Scientist: The target is a spore coat protein from Bacillales, or possibly one domain of it: MNDDKKKLEEVLSHSLEVEEDLMRTYLITADNIHDDAELKNRLENFAEGNAKRTDQLMNELKELKDK

The starting binder is a nanobody: EVQLVESGGGVVQPGGSLRLSCAASGFIFSAAILYWYRQAAGIERELIASIIGLGSTKYVKSVKGRFTISRDNSENTMYLQMNSLRAEDTGLYYCATISRDLGSGRYGVHWGQGTLVTVSS

Predicted structure:
């Protein structure tokens, strides 16, 4: 694995970690919201976005390591 | 319906070991993000270990090297192997997941009821 490929892997791995942390934070926060349905729904929608990007990043990492 | 049931808690002396289990149902286990949390008396619930679908694991500093999170996708079960236990590890241990609810199709966070671990002589 050359230096450019290793650097890309590190960026994708770190991005995956960040997406997972945000997803968890938004969902736990939303679960504790009882008096603001709009904000609760917005955070849950943010988490859906985090989940989609997590799936994409995992696929990119798999492809990168297989090359 | 997502269900998480912890087991394996108990009373153990300092330096001892316990293995916690988290039996799961109601979601696609292999695709889920799985966590162990713990809560000592008077303290907020603390994330201590996580495992993602690719098998990558993370630990907080206080348990790293002593605790091991793992998953068995064929048994829909997550584990926490706890070695070199200390008095400060005493608390209620929860498994948690971020997974798609099979009914709504949306991601949610779900918690077990907890299993008590007491480390004392």
């Amino acid at each position: 694995m050359n230096d450019d490929k290793k650097k890309l892997e590190e960026v994708l791995s770190h991005s995956l970690e960040v997406e997972e942390d945000l997803m968890r934070t938004y969902l736990i926060t939303a679960d504790n919201i009882h008096d603001d349905a709009e904000l609760k729904n917005r955070l849950e929608n943010f988490a859906e976005g985090n989940a989609k990007r997590t799936d994409q990043l995992m696929n990119e990492l798999k492809e990168l390591k297989d090359k | 319906e997502v269900q998480l049931v912890e087991s394996g808690g108990g009373v153990v002396q300092p330096g001892g070991s316990l293995r916690l289990s988290c039996a799961a149902s109601g979601f696609i286990f292999s695709a889920a993000i799985l966590y162990w949390y713990r809560q000592a008396a008077g303290i907020e619930r603390e994330l201590i270990a996580s495992i993602i679908g690719l098998g990558s694991t993370k630990y907080v500093k206080s348990v790293k090297g002593r605790f091991t999170i793992s998953r068995d996708n064929s048994e829909n079960t997550m584990y926490l192997q706890m070695n070199s236990l200390r008095a400060e590890d005493t608390g209620l241990y929860y498994c948690a997941t971020i997974s798609r609810d099979l009914g709504s199709g949306r991601y949610g966070v779900h918690w077990g009821q907890g299993t008590l671990v007491t480390v004392s002589s």

How does it sit?

Colleague: All the structures and binding effects here are computed, not measured. Numbering runs sequentially along each chain, without an antibody scheme. The nanobody lies against a helical surface. In CDR3, Ile98, Tyr107 and Val109 cover a largely hydrophobic patch around target Met23, Leu27 and Ile28, while Arg100 pairs with target Glu48. CDR1 and CDR2 meet target Glu17, Glu20, Asp21, Arg24 and Met58. This is our first parent sequence, and any design that improves on the parent replaces it.

Scientist: What do K58N in CDR2 and R100H in CDR3 do together?

Colleague: Predicted binding is weaker. Lys58 forms salt bridges with target Glu17 and Asp21, as Arg100 does with Glu48. Losing those positive charges probably hurts, but the variant has no reliable pose, and neither swap can be singled out.

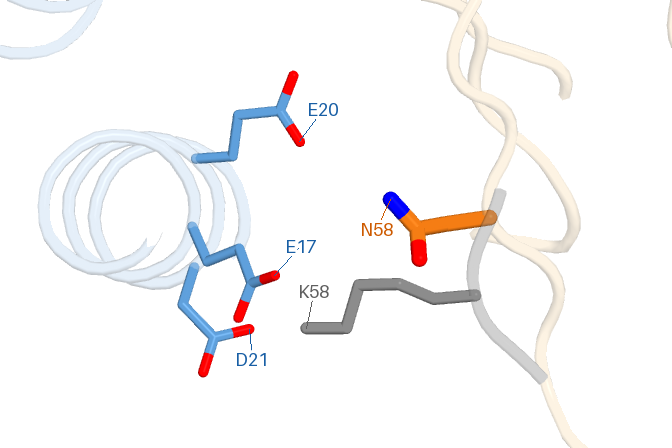
K58N near target Glu17, Glu20 and Asp21, with the old side chain gray, the new one orange and target residues blue. Here and below, any dashes link polar atoms that lie close in one sampled model; a bond that most other predictions lack is treated as absent in the text.

Scientist: And I52L in CDR2 with V109E in CDR3?

Colleague: That design is predicted to bind far more weakly. In the parent, Ile52 rests on target Glu20, and Val109 on target Leu27, Ile28 and Asp31. The variant cannot be placed with confidence, though glutamate seems a poor match for greasy side chains beside an acid.

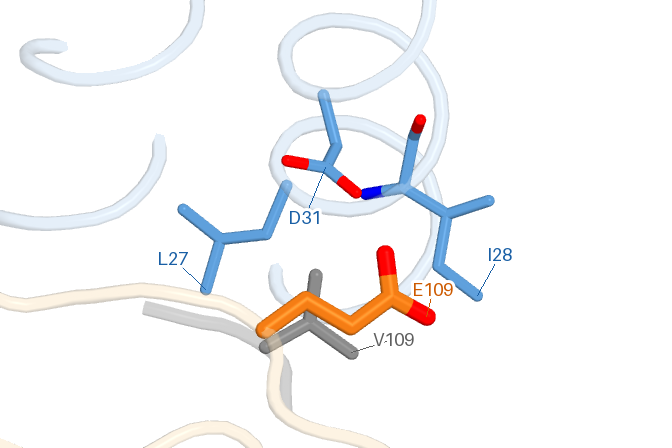
V109E by target Leu27, Ile28 and Asp31, with the variant laid onto the parent's pose.

Scientist: What about I33Y in CDR1?

Colleague: The modelled interface improves greatly. Ile33 touches target Glu20, whereas Tyr33 reaches target Met23, and the backbone of binder Gly53 gains a hydrogen bond to Glu20. The larger ring probably fills the space against the helix better. This design becomes the parent sequence.

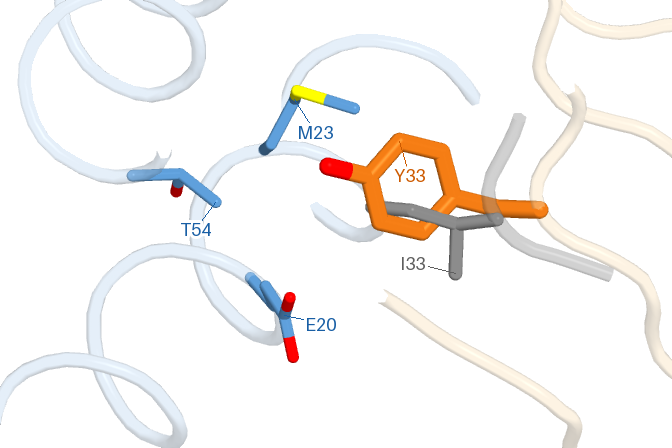
I33Y with target Glu20, Met23 and Thr54.

Scientist: What if Y107F removes a hydroxyl from CDR3?

Colleague: The swap is predicted to be harmless but no help, so the parent stays. Phenylalanine loses contact with target Met23, yet keeps the packing on Ala51 and the backbone hydrogen bond to Glu48. The hydroxyl appears dispensable in this parent.

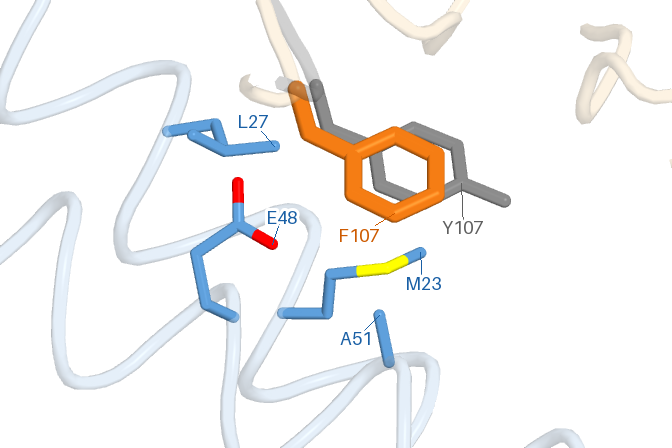
Y107F with target Met23, Leu27, Glu48 and Ala51.

Scientist: How does V109E fare alone?

Colleague: It is predicted to destabilize the complex severely. Glutamate still touches target Ile28, but loses Leu27 and brings its negative charge close to Asp31, suggesting both poorer packing and repulsion. Elsewhere, binder Tyr33 gains contacts while Tyr37, Gly53 and Leu54 lose some.

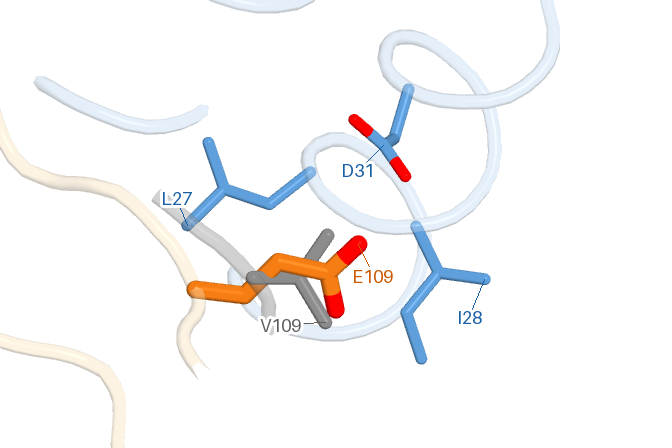
V109E with target Leu27, Ile28 and Asp31.

Scientist: And an acid in CDR1, with Y35D?

Colleague: Predicted binding is about the same, and the parent keeps its tyrosine. Packing against target Arg24 gives way to a salt bridge, while framework Tyr37 loses its hydrogen bond to that arginine. The gains and losses may simply cancel.

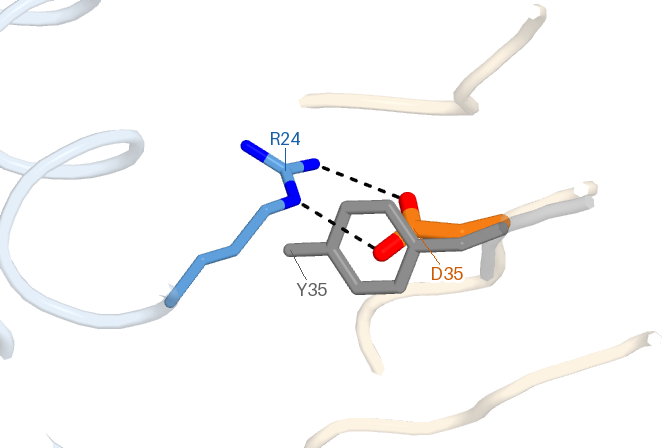
Y35D with target Arg24.

Scientist: What happens with R106T in CDR3?

Colleague: The modelled interface deteriorates. Arg106 hydrogen-bonds to target Asn45 and lies against Glu48, whereas threonine only grazes Glu48. It is probably too short to span the gap.

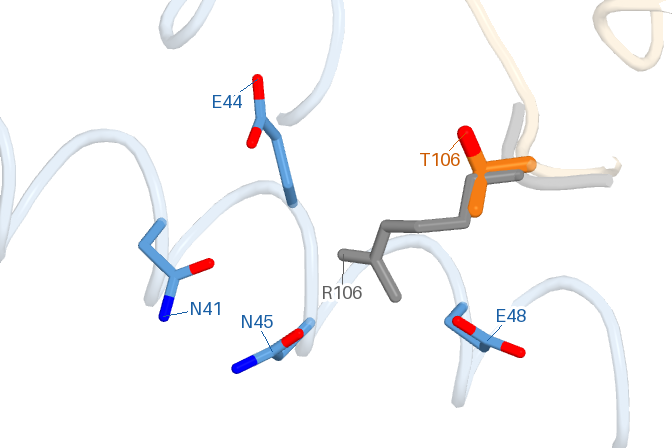
R106T with target Asn41, Glu44, Asn45 and Glu48.

Scientist: Suppose V109A makes that CDR3 side chain smaller?

Colleague: That is predicted to be harmful. Valine sits against target Leu27, Ile28 and Asp31, but alanine merely brushes Leu27 and Asp31, and several contacts elsewhere rearrange. No charge is added, so hydrophobic bulk itself seems to matter here.

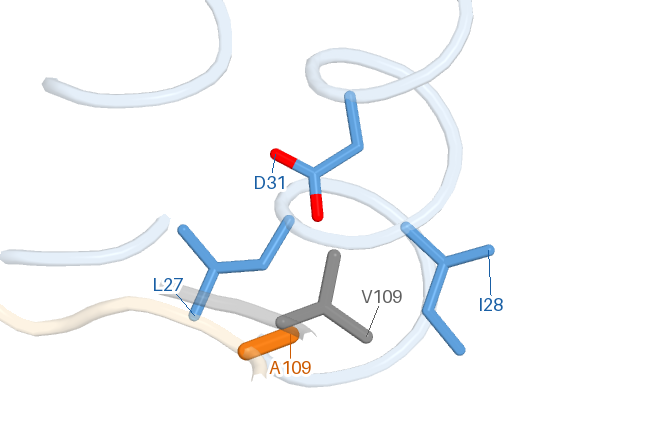
V109A with target Leu27, Ile28 and Asp31.

Scientist: What does L54F do in CDR2?

Colleague: It leaves predicted binding essentially unchanged and is not kept. Leucine touches target Leu16 and Met58, while phenylalanine touches Met58 and Lys62. Other contacts shuffle, but either hydrophobic side chain seems able to cover the methionine.

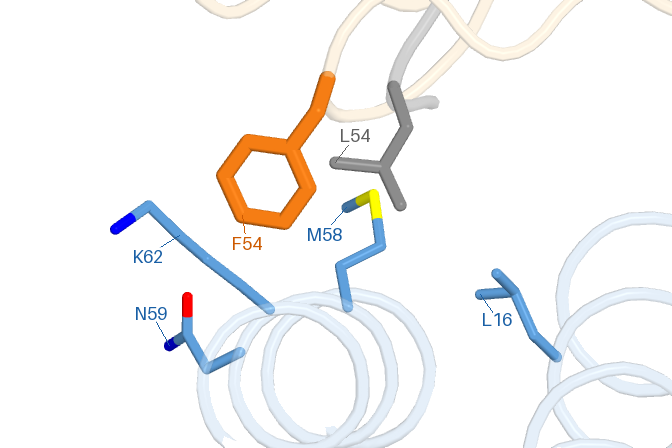
L54F with target Leu16, Met58, Asn59 and Lys62.

Scientist: And next door, G53N?

Colleague: The predicted effect is neutral, so the parent stands. Glycine's backbone hydrogen bond to target Glu20 is replaced by asparagine leaning on target Met58. Binder Tyr35 now bonds to Glu20, which may compensate.

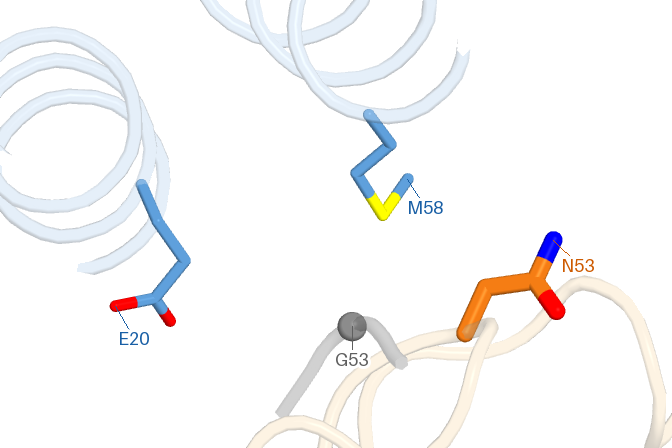
G53N with target Glu20 and Met58.

Scientist: Y107R puts a positive charge in CDR3. What follows?

Colleague: Predicted binding is much weaker. Arginine forms salt bridges with target Glu48 and Asp55 and retains Ala51, but loses Met23. The pose shifts, and binder Tyr37, Gly53 and Arg106 all lose contacts. Since phenylalanine is tolerated without touching Met23, the ring's shape may be what seats this loop.

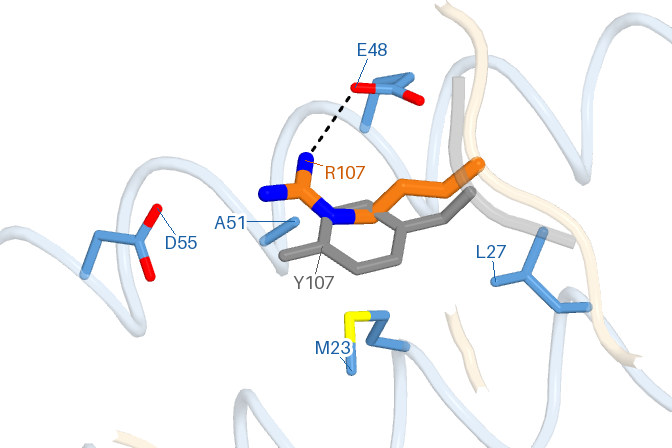
Y107R with target Met23, Leu27, Glu48, Ala51 and Asp55.

Scientist: What about I52L by itself?

Colleague: This design is predicted to bind more tightly, and it becomes the parent sequence. Leucine rests on target Glu20 just as isoleucine does, so that contact doesn't explain the gain. Its different branching may let neighbours settle: binder Tyr33 gains a hydrogen bond to Glu20 and framework Leu47 meets target Arg24, although binder Lys58 stops packing against target Glu17.

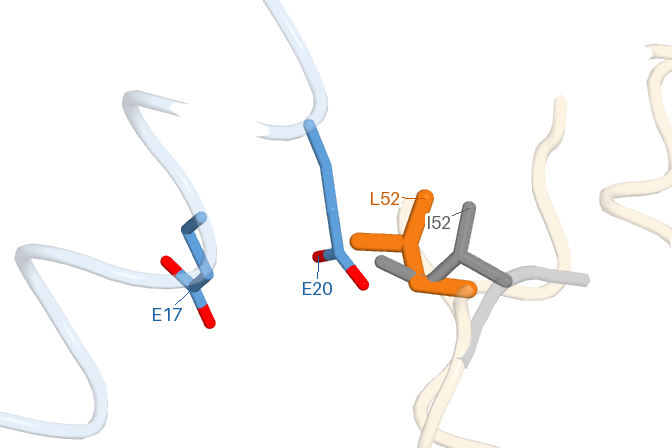
I52L with target Glu17 and Glu20.

Scientist: How about G53P in CDR2 with G108R in CDR3?

Colleague: Together they are predicted to be helpful, and both enter the parent sequence. Position 53 trades its backbone hydrogen bond to target Glu20 for packing on Met58. Position 108 stays peripheral, skimming target Leu27 before and Glu44 after. Binder Tyr33 exchanges its hydrogen bond to target Glu20 for one to Asp55 and adds Thr54 and Met58, while framework contacts with target Arg24 are lost. Proline may stiffen CDR2 usefully, but the credit belongs to the pair.

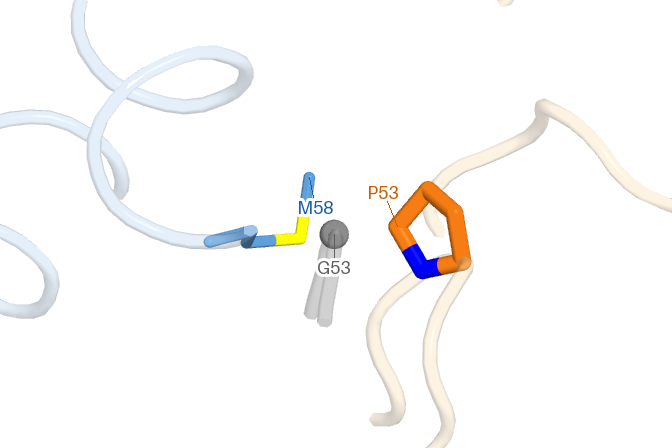
G53P by target Met58, with the old binder laid onto the new pose.

Scientist: What does a lysine do in CDR2, with L52K?

Colleague: It is predicted to destabilize the complex. In this parent, Leu52 lies against target Leu16 and Met58. Lysine instead forms a salt bridge with target Glu20, and binder Tyr33 lets go of target Thr54, Asp55 and Met58. The new polar contacts apparently don't repay the lost packing.

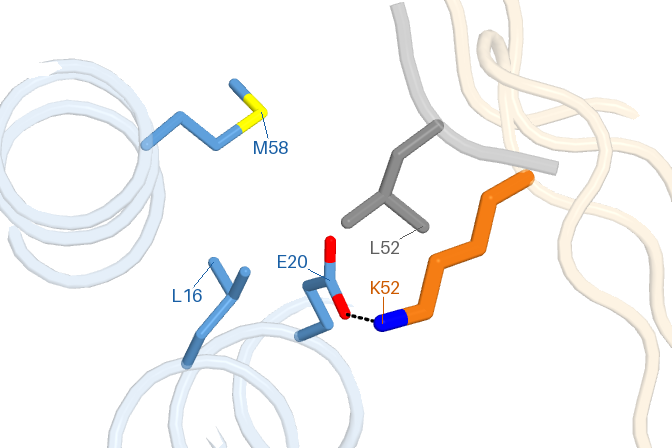
L52K with target Leu16, Glu20 and Met58.

Scientist: And I98Y with R100H, both in CDR3?

Colleague: The modelled interface deteriorates sharply. Tyr98 keeps isoleucine's contacts with target Met23, Arg24 and Leu27 and adds Ile28. His100 loses the salt bridge to target Glu48 and finds no lasting partner, although binder Arg106 takes over that pairing. Binder Leu52 and Tyr107 also lose contacts. Crowding at 98, the missing arginine or both could be responsible.

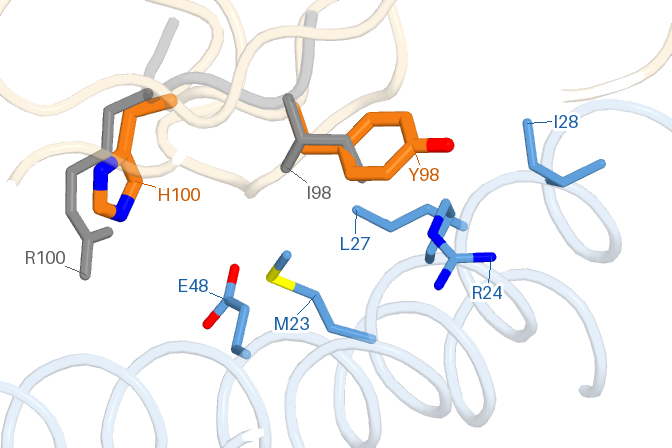
I98Y and R100H with target Met23, Arg24, Leu27, Ile28 and Glu48.

Scientist: What about Y33P in CDR1 with V109D in CDR3?

Colleague: Predicted binding is far weaker, and no dependable pose emerges. Proline is unlikely to match Tyr33's reach across target Glu20, Met23, Thr54, Asp55 and Met58. Aspartate would put an acid where valine meets target Leu27, Ile28 and Asp31. Either swap could account for the loss.

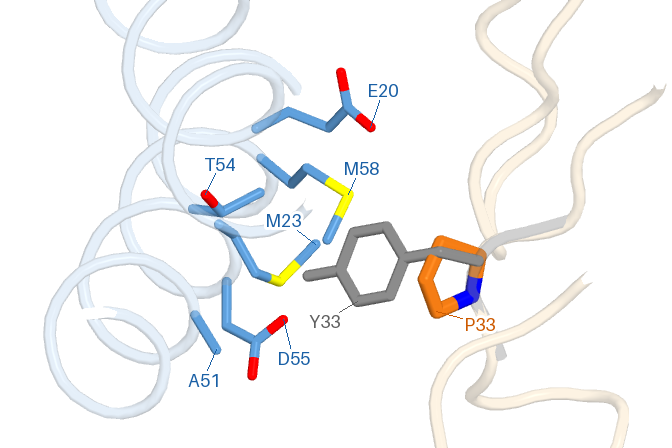
Y33P by target Glu20, Met23, Ala51, Thr54, Asp55 and Met58, with the variant laid onto the parent's pose.

Scientist: Which design ranks highest overall?

Colleague: The one carrying I33Y, I52L, G53P and G108R. Its interface is modelled with confidence, and it is predicted to bind far more tightly than the start: EVQLVESGGGVVQPGGSLRLSCAASGFIFSAAYLYWYRQAAGIERELIASILPLGSTKYVKSVKGRFTISRDNSENTMYLQMNSLRAEDTGLYYCATISRDLGSGRYRVHWGQGTLVTVSS

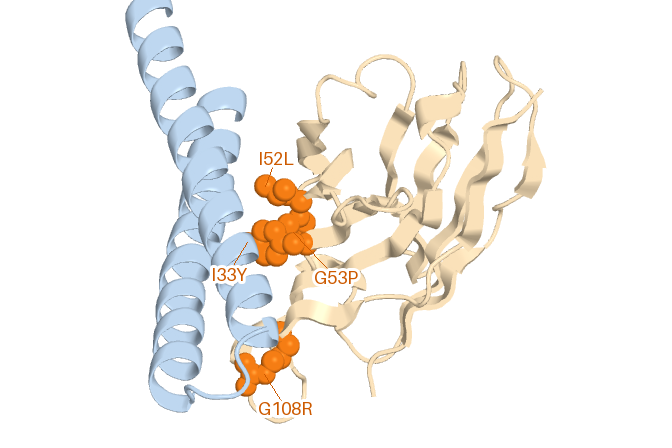
The whole final complex, with the target pale blue, the binder pale orange and side chains that differ from the start as orange spheres.

Scientist: So what does this target want from a binder?

Colleague: The predictions favor hydrophobic packing on its helices, supported by polar contacts. In the binder, that means tyrosine at 33 reaching target Met23 and Asp55, and nonpolar residues at 52 to 54 around target Met58. In CDR3, they favor keeping Ile98 and Val109 against target Leu27, an aromatic ring at 107, and arginines at 100 and 106 near target Glu48, though the evidence for 98 and 100 comes only from paired swaps. Binder positions 35, 53 and 54 allow some variety.

They argue against an acid or a smaller residue at 109, a short side chain at 106, and a positive charge at 52 or 107. Even on this acid-rich surface, a new salt bridge in place of good packing brings no predicted gain.